# Reshaping an antibody interface with COMM domain-containing protein 3

The antibody Fv studied here covers a mostly helical surface of COMM domain-containing protein 3 from Clastoptera arizonana, where charged and polar side chains lie among hydrophobic ones. All structures and binding changes below are computed by a model, not measured.

Target sequence: MQLSPQVGIGLKRLTNQNLISDDTFKQILQTSSIILKNPESSLDKNLNHLCGSKGDIVKESFASLLTLFVESARHDLDSITFSSFLESYSTNSSRISNIVKVYNHFKDSFQQSLKHIGTFFPQIINVHWRLDKLL

Starting antibody: VH: QVQLQQSGAELVKPGASVKLSCKASGYTNTNDPVYWVKQRPGQGLEWIGEISMEEGADNFNEKFKSKATLTVDKSSSTAYMQLSSLTSEDSAVYYCTRSGLSDYWGQGTLVTVSA VL: DIQMTQSPASLSVSVGETVTITCRASENVGRQVAWYQQKQGKSPQLLVYAGFLNDDGVPSRFSGSGSGTQYSLKINSLQSEDFGSYYCQHENKERITFGGGTKLEIK

The predicted pose of the binder on its target:
Amino acid sequence: MQLSPQVGIGLKRLTNQNLISDDTFKQILQTSSIILKNPESSLDKNLNHLCGSKGDIVKESFASLLTLFVESARHDLDSITFSSFLESYSTNSSRISNIVKVYNHFKDSFQQSLKHIGTFFPQIINVHWRLDKLL
Amino acid sequence: QVQLQQSGAELVKPGASVKLSCKASGYTNTNDPVYWVKQRPGQGLEWIGEISMEEGADNFNEKFKSKATLTVDKSSSTAYMQLSSLTSEDSAVYYCTRSGLSDYWGQGTLVTVSA
Amino acid sequence: DIQMTQSPASLSVSVGETVTITCRASENVGRQVAWYQQKQGKSPQLLVYAGFLNDDGVPSRFSGSGSGTQYSLKINSLQSEDFGSYYCQHENKERITFGGGTKLEIK
């Protein structure tokens, strides 16, 4: 599995405590878990709530995390492979561990949603494209 | 190290006002709002409201809109809460925190309203 | 307004027992539920966020679950340091709501 350089930058920022506080990181994880649980939820509303006052770094990190989850689920990565992939971007073991927990918790149900391709998949890609254009 | 330092205990008379402070230190990102929470003795937690350190925009629990006024001093990283027209129902510990998911809470300020 | 109804209000248990505390929301909540622990005379401390994620340093004997309107905090093999009060919390963009609390006491 290969991710774009822009996604890689977002993952590095997501796990950098000097750029994204622990409180903001937990909000990013909580928002991502809501979206993974129910992909038809309003992505723009959740993104605006999370990122309204936090700027482009938070938006990019969030979009990169969603891209990681989508691509990892599509490639059927197990928890060990998923964790090792994240470790290539960061040494922040606490944040990596929590990201892995979210992936493991929602992987199977999210994969079922991806098999019923429709409005959900374009919304996730659309968030990535909008944030890419802002850079 | 991240810390939220609150002002000291207050003993006040009914009908008076009090101004509580919450000073943040050690934060590298100040975008998160300051939240205020009330706890009466032996009772649960109540959210009062929040204020943006960056913009000064506030948001209140409707129950507290006429009781509390929130302000910030961005230069000192300090949030303030003024409680007005104090009654015995306002006797409580008041906490500040930096988000609904924060590891960092202030130590609390005890306000005692006594005749 | 969203209400969070927490039960039980208090519970007397022994070290080593398993405890489940529940929290019911008055409507399907748009954000997940957080759980806080408060020891006597101390500030609240975050235990669980997003309904199931333990905060850093929180032992694995604490676990959160639930969806929709019903959420639970489970404490396996209770330890002496676990006694105190527990609160569920819901946040949306307009307000934060706490449950009424559960006081966990030594039997």

Numbering runs sequentially along each chain, not by an antibody scheme. Antibody residues are marked heavy or light, and unmarked residues belong to the target. Each trial is compared with the baseline, the best design up to that point.

## Trial 1

In brief, what is the predicted binding consequence of heavy Gly100Pro with light Phe52Tyr?

Improvement. In CDR-L2, light Phe52 lies against the target's Val102, His105 and Phe106. Tyrosine keeps a ring against His105, while its hydroxyl allows a hydrogen bond to Ser33. Heavy position 100 makes no lasting target contact as either residue, though proline may stiffen CDR-H3. Neither replacement can take the credit alone, and both enter the baseline.

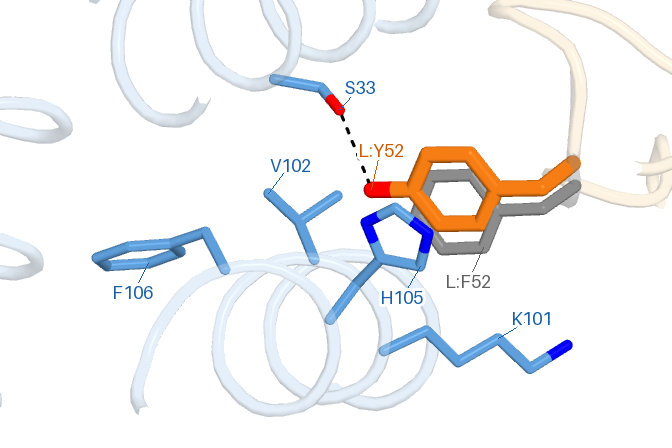
Light Phe52Tyr is shown with the old side chain gray, the new one orange, and target Ser33, Val102, His105 and Phe106 blue. Dashes in these pictures mark polar contacts in a single prediction; the text follows the consensus of the predictions, so the two can differ.

## Trial 2

With heavy Tyr27Leu and heavy Asp103Asn, is predicted binding tightened or loosened?

Seemingly neither, so the baseline stays. Heavy Asp103 in CDR-H3 forms a salt bridge with Lys26 but also sits near the acidic Asp22 and Asp23. Neutral asparagine only grazes Asp23 and Lys26, so lost attraction and relieved repulsion may cancel. Heavy position 27 in CDR-H1 has no regular contact before or after.

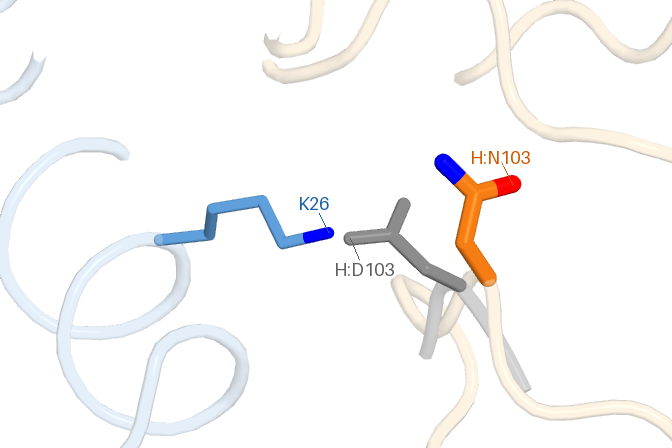
Heavy Asp103Asn appears beside target Lys26.

## Trial 3

Does light Val33Leu weaken or strengthen modelled binding?

Neither; it holds about steady, and valine is kept. Both side chains at this CDR-L1 position merely brush Gln30, so the extra carbon appears to add little to the interface.

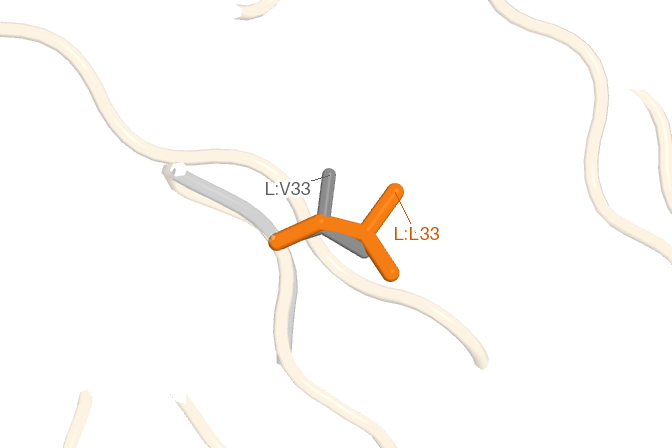
Light Val33Leu is shown with no target residue near enough to draw.

## Trial 4

What, in short, is the expected effect of heavy Ser102Glu on binding?

Decline. Heavy Ser102 in CDR-H3 hydrogen-bonds to Asp23. Glutamate rests against that residue and makes a backbone hydrogen bond with it, but brings two negative charges together. Nearby, heavy Ser99 trades its packing against Asp23 for a hydrogen bond and loses its bond to Gln27, while light Lys93 leaves His49. Charge repulsion is a likely cause, and serine stays.

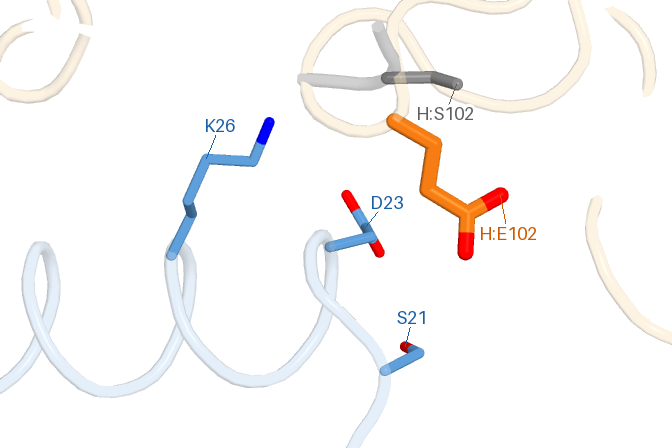
Heavy Ser102Glu is drawn with target Ser21, Asp23 and Lys26.

## Trial 5

With heavy Leu101Tyr, is computed binding tighter or looser?

Apparently neither. Heavy Leu101 in CDR-H3 nestles against Lys26 and Gln27 and makes a backbone hydrogen bond to Lys26. Tyrosine preserves that bond but turns to Gln30, both packing and hydrogen-bonding there, while light Lys93 loses His49. The exchange looks roughly even, and the baseline keeps leucine.

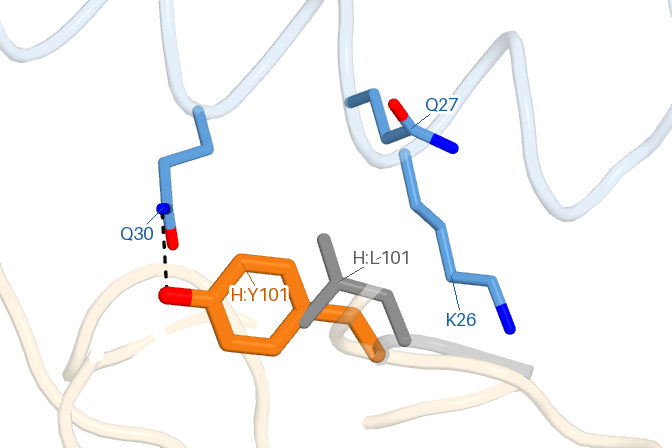
Heavy Leu101Tyr appears with target Lys26, Gln27 and Gln30.

## Trial 6

Do heavy Asn29Thr and light Tyr52Val weaken or strengthen predicted binding?

They weaken it and are dropped. Valine still meets His105 but gives up tyrosine's packing and hydrogen bond with Ser33. Heavy position 29 in CDR-H1 swaps a glancing contact with Thr24 for one with Ser21. The antibody shifts, bringing light Glu91 against His49, and heavy Asp32 exchanges its Lys54 salt bridge for hydrogen bonds to Ser21 and Thr24. Losing tyrosine's reach is a plausible cause, though the pair does not isolate it.

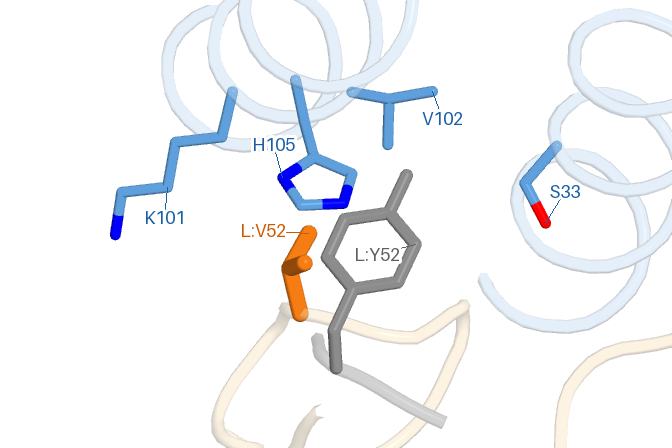
Light Tyr52Val is shown among target Ser33, Lys101, Val102 and His105.

## Trial 7

In brief, what is the modelled binding consequence of light Tyr52Ser?

A large decline, so tyrosine remains. Serine loses the Ser33 contacts and scarcely reaches His105, and a new hydrogen bond from light Glu91 to Gln30 does not compensate. A hydroxyl alone seems insufficient: the ring probably both fills the space and carries that group to its partner.

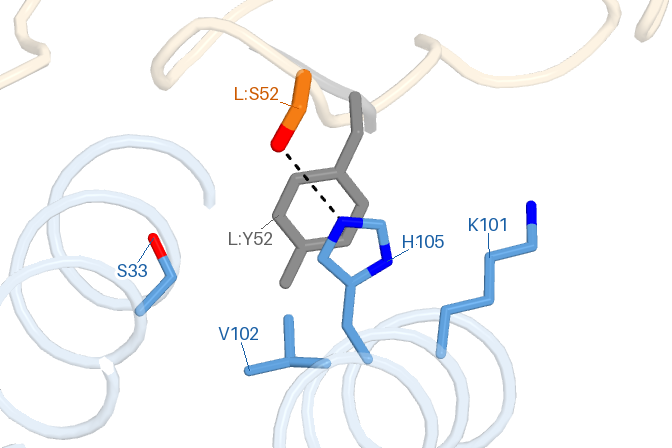
Light Tyr52Ser is drawn with target Ser33, Lys101, Val102 and His105.

## Trial 8

With heavy Leu101Gln, is binding expected to tighten or loosen?

To loosen greatly, by the look of it. Glutamine only skims Gln30, losing leucine's packing against Lys26 and Gln27 and its backbone bond. As the antibody moves, heavy Ser99 loses its hold on Asp23 and Gln27, and heavy Ser102 its bond to Asp23. New light-chain contacts with Asn98 and Lys101 do not make up for this. Since tyrosine is tolerated, a broad nonpolar surface here probably seats the whole loop. Leucine stays.

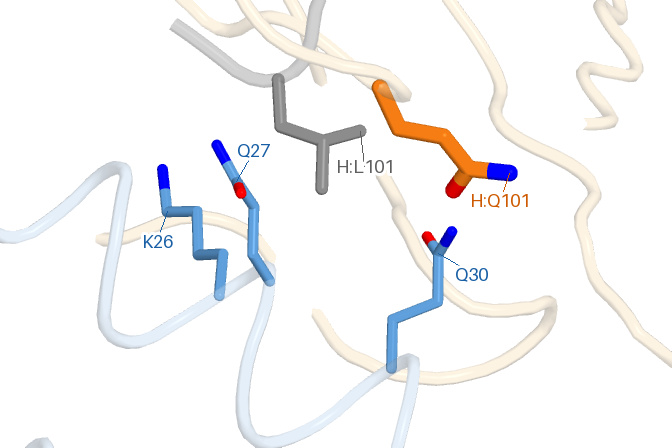
Heavy Leu101Gln appears alongside target Lys26, Gln27 and Gln30.

## Trial 9

Do heavy Leu101Asn and light Tyr52Trp weaken or strengthen computed binding?

They weaken it, and neither is kept. Asparagine retains the backbone bond to Lys26 and adds a hydrogen bond to Gln30, but leucine's packing disappears, as does the bond from heavy Ser99 to Gln27. Tryptophan still bonds to Ser33 and spreads across Lys101, Val102, His105 and Phe106. The contacts suggest that the heavy replacement is the costly one, but tryptophan is not tested alone.

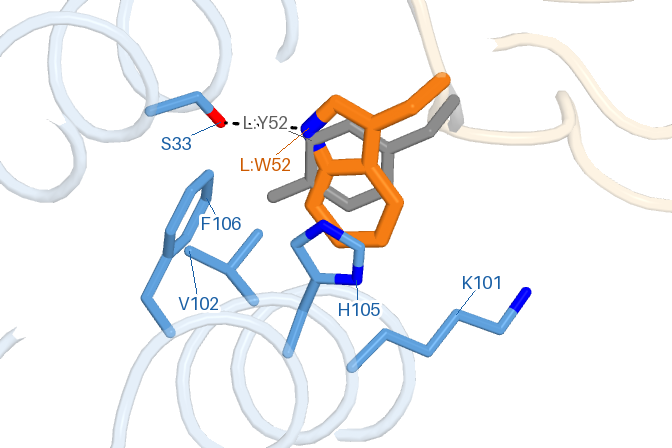
Light Tyr52Trp is shown with target Ser33, Lys101, Val102, His105 and Phe106.

## Trial 10

What, in short, is the predicted effect on binding of heavy Ser102Ile with light Asn92Thr?

A steep decline, leaving the baseline unchanged. Isoleucine has no hydroxyl to offer Asp23 and makes no lasting contact. In CDR-L3, threonine loses asparagine's faint touch on His49. The backbone bond from heavy Leu101 to Lys26 also goes, along with light Lys93's packing against His49. Taken with the glutamate result, this suggests heavy position 102 suits a small hydrogen-bond donor, although the light replacement may contribute.

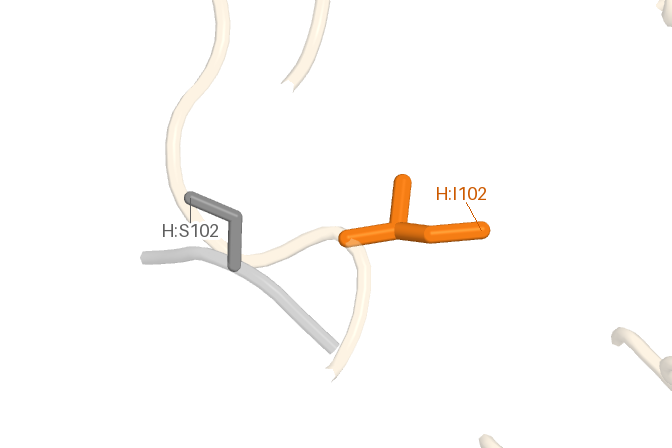
Heavy Ser102Ile is shown with the old binder laid onto the new pose and no target residue close enough to draw.

## Trial 11

With light Gly30Asp and light Tyr49Glu, is modelled binding tightened or loosened?

Loosened sharply, it seems, and both are discarded. In the baseline, light Gly30 in CDR-L1 grazes Ile34, and the framework residue light Tyr49 leans on Lys26. The variant cannot be placed reliably on the target, so its contacts offer no explanation. Loss of aromatic packing or of glycine's flexibility is only a possibility.

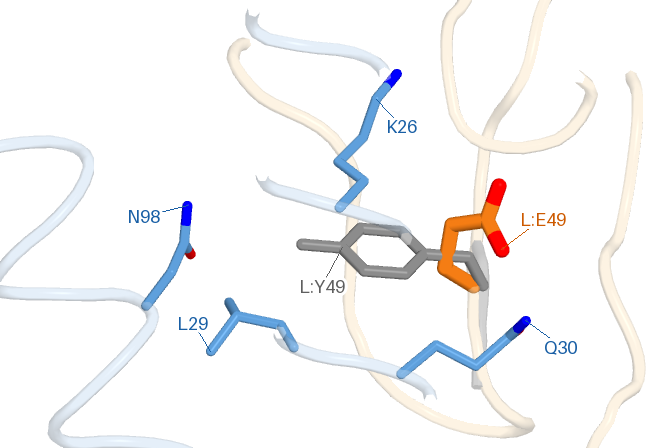
Light Tyr49Glu, with the variant laid onto the earlier design's pose, appears near target Lys26, Leu29, Gln30 and Asn98.

## Trial 12

Are heavy Thr28Asp and light Asp55Thr expected to weaken or strengthen binding?

Neither; the prediction hardly moves, and the baseline stands. Heavy position 28 in CDR-H1 loses marginal contacts with Gln17 and Asn18. Light position 55 in CDR-L2 loses its salt bridge to Lys26, while light Glu91 gains a hydrogen bond to Gln30. That bridge may be dispensable because heavy Asp103 also pairs with the lysine.

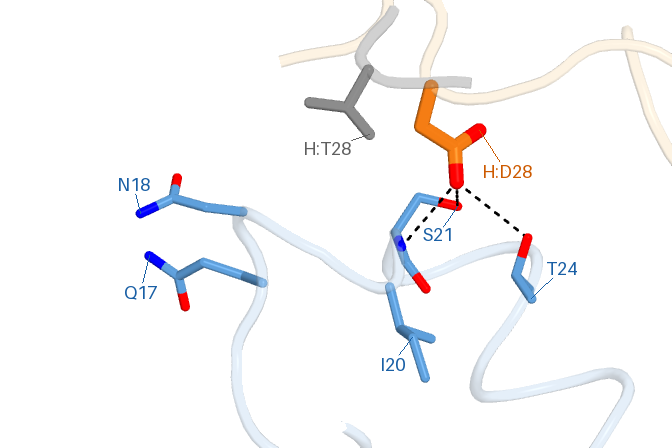
Heavy Thr28Asp is drawn with target Gln17, Asn18, Ile20, Ser21 and Thr24.

## Trial 13

In brief, what is the computed binding consequence of heavy Pro33Tyr with light Gln32Ala?

Improvement. Heavy Pro33 in CDR-H1 has no regular partner, whereas tyrosine reaches His49 and lies against it. In CDR-L1, light Gln32 packs against Ile34, while alanine just brushes Gln30, Ile34 and Asn46. The antibody resettles: heavy Asn29 meets Lys54 and heavy Thr30 hydrogen-bonds to Ser21, while heavy Asp32 loses its Lys54 salt bridge and light Lys93 leaves His49. Adding bulk on one chain and trimming it on the other may permit a better fit. Both replacements join the baseline, their separate effects unknown.

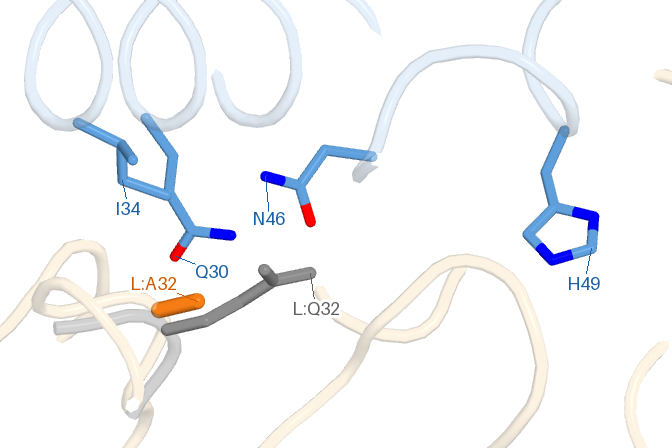
Light Gln32Ala appears with target Gln30, Ile34, Asn46 and His49.

## Trial 14

With light Arg31Glu, is predicted binding tightened or loosened?

Tightened, by the look of it. Light Arg31 in CDR-L1 holds a positive charge near the positive Lys37. Glutamate turns that encounter into a salt bridge and also hydrogen-bonds to His105. Better charge matching appears to outweigh the loss of the recent contacts from heavy Asn29 to Lys54 and heavy Thr30 to Ser21. Glutamate is carried forward.

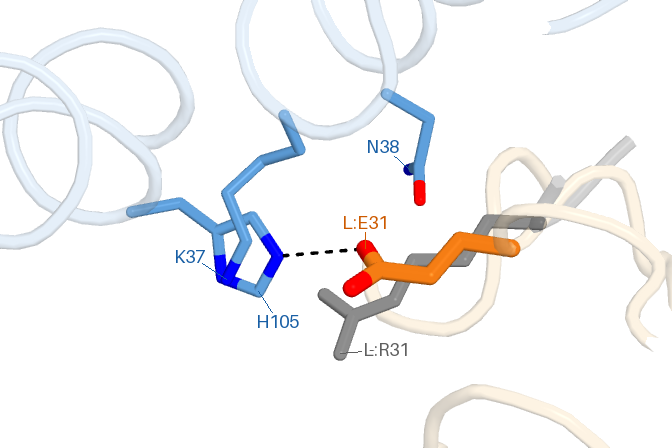
Light Arg31Glu is shown beside target Lys37, Asn38 and His105.

## Trial 15

Does light Asn54Leu weaken or strengthen modelled binding?

Neither; it is about level, so asparagine stays. Light Asn54 in CDR-L2 hardly reaches Asn98, and leucine finds no steady partner. Elsewhere, heavy Thr30 bonds to Ser21, light Tyr52 settles against Ser33 and light Asp56 escapes the like charge of Asp22, but light Lys93 loses Lys45. These adjustments seem to amount to little.

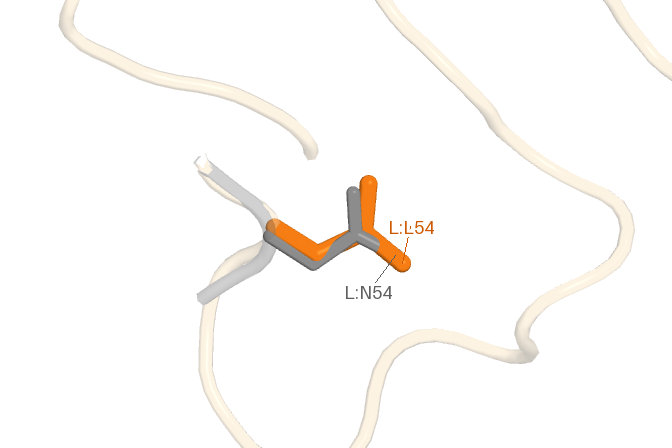
Light Asn54Leu appears with no target residue within drawing distance.

## Trial 16

What, in short, is the expected effect on binding of light Glu31Ser with light Leu53Phe?

Decline, and neither is adopted. Serine forfeits the Lys37 salt bridge and the His105 hydrogen bond, merely grazing Gln30. In CDR-L2, phenylalanine keeps leucine's contacts with Lys101 and Val102 but exchanges Leu29 for His105 and Phe106. The antibody shifts, and heavy Thr30 gains Ile20 and Ser21, while heavy Tyr33 leaves His49, heavy Ser99 loses its bond to Gln27 and light Tyr52 its bond to Ser33. Removing the charge pair probably costs something, and the bulkier ring may also disturb the fit.

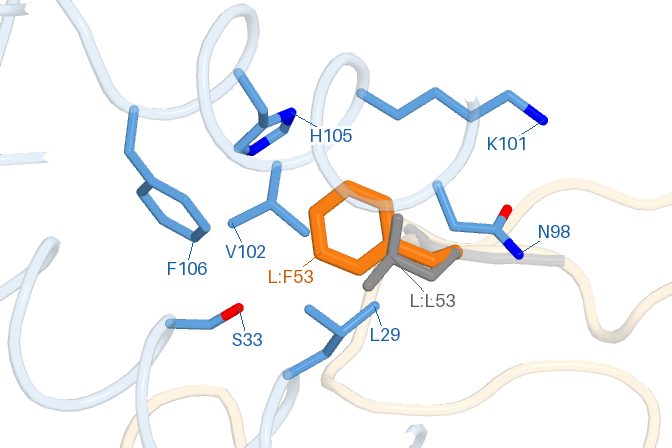
Light Leu53Phe is drawn among target Leu29, Lys101, Val102, His105 and Phe106.

## The best design and what the target favors

The best design comes from trial 14 and carries heavy Pro33Tyr and Gly100Pro with light Arg31Glu, Gln32Ala and Phe52Tyr. It is predicted to bind far better than the start, through a confidently modelled interface.

Final antibody: VH: QVQLQQSGAELVKPGASVKLSCKASGYTNTNDYVYWVKQRPGQGLEWIGEISMEEGADNFNEKFKSKATLTVDKSSSTAYMQLSSLTSEDSAVYYCTRSPLSDYWGQGTLVTVSA VL: DIQMTQSPASLSVSVGETVTITCRASENVGEAVAWYQQKQGKSPQLLVYAGYLNDDGVPSRFSGSGSGTQYSLKINSLQSEDFGSYYCQHENKERITFGGGTKLEIK

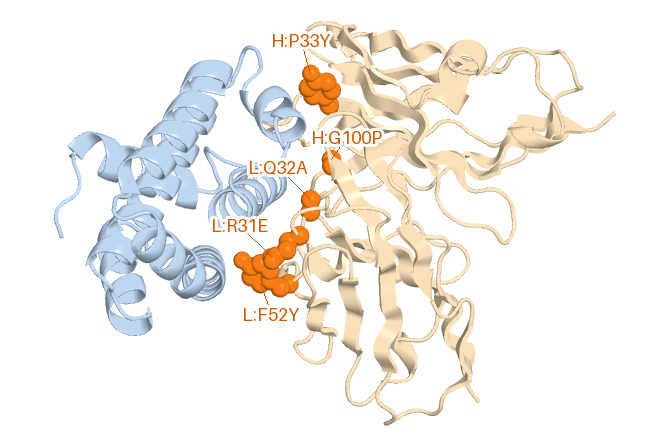
The whole final complex shows the target in pale blue, the antibody in pale orange, and side chains that differ from the start as orange spheres.

The predictions favor a CDR-H3 seated on the target's Asp23, Lys26 and Gln27. That calls for small hydrogen-bonding serines at heavy 102 and, judging only by contacts, heavy 99, with a packing side chain such as leucine or tyrosine at heavy 101. They also favor tyrosine at light 52 to span Ser33 and His105, and an acid at light 31 facing Lys37. Tyrosine at heavy 33, against His49, is favored together with a small alanine at light 32. Light Tyr49 and light Leu53 supply packing that seems worth keeping, though each is changed only in a pair.

The predictions argue against like charges facing Asp23 from heavy 102 or Lys37 from light 31, and against short side chains at light 52, polar amides at heavy 101 and probably hydrophobic bulk at heavy 102. Salt bridges appear unequal in value: variants lacking either bridge to Lys26 hold steady, while creating one to Lys37 improves predicted binding.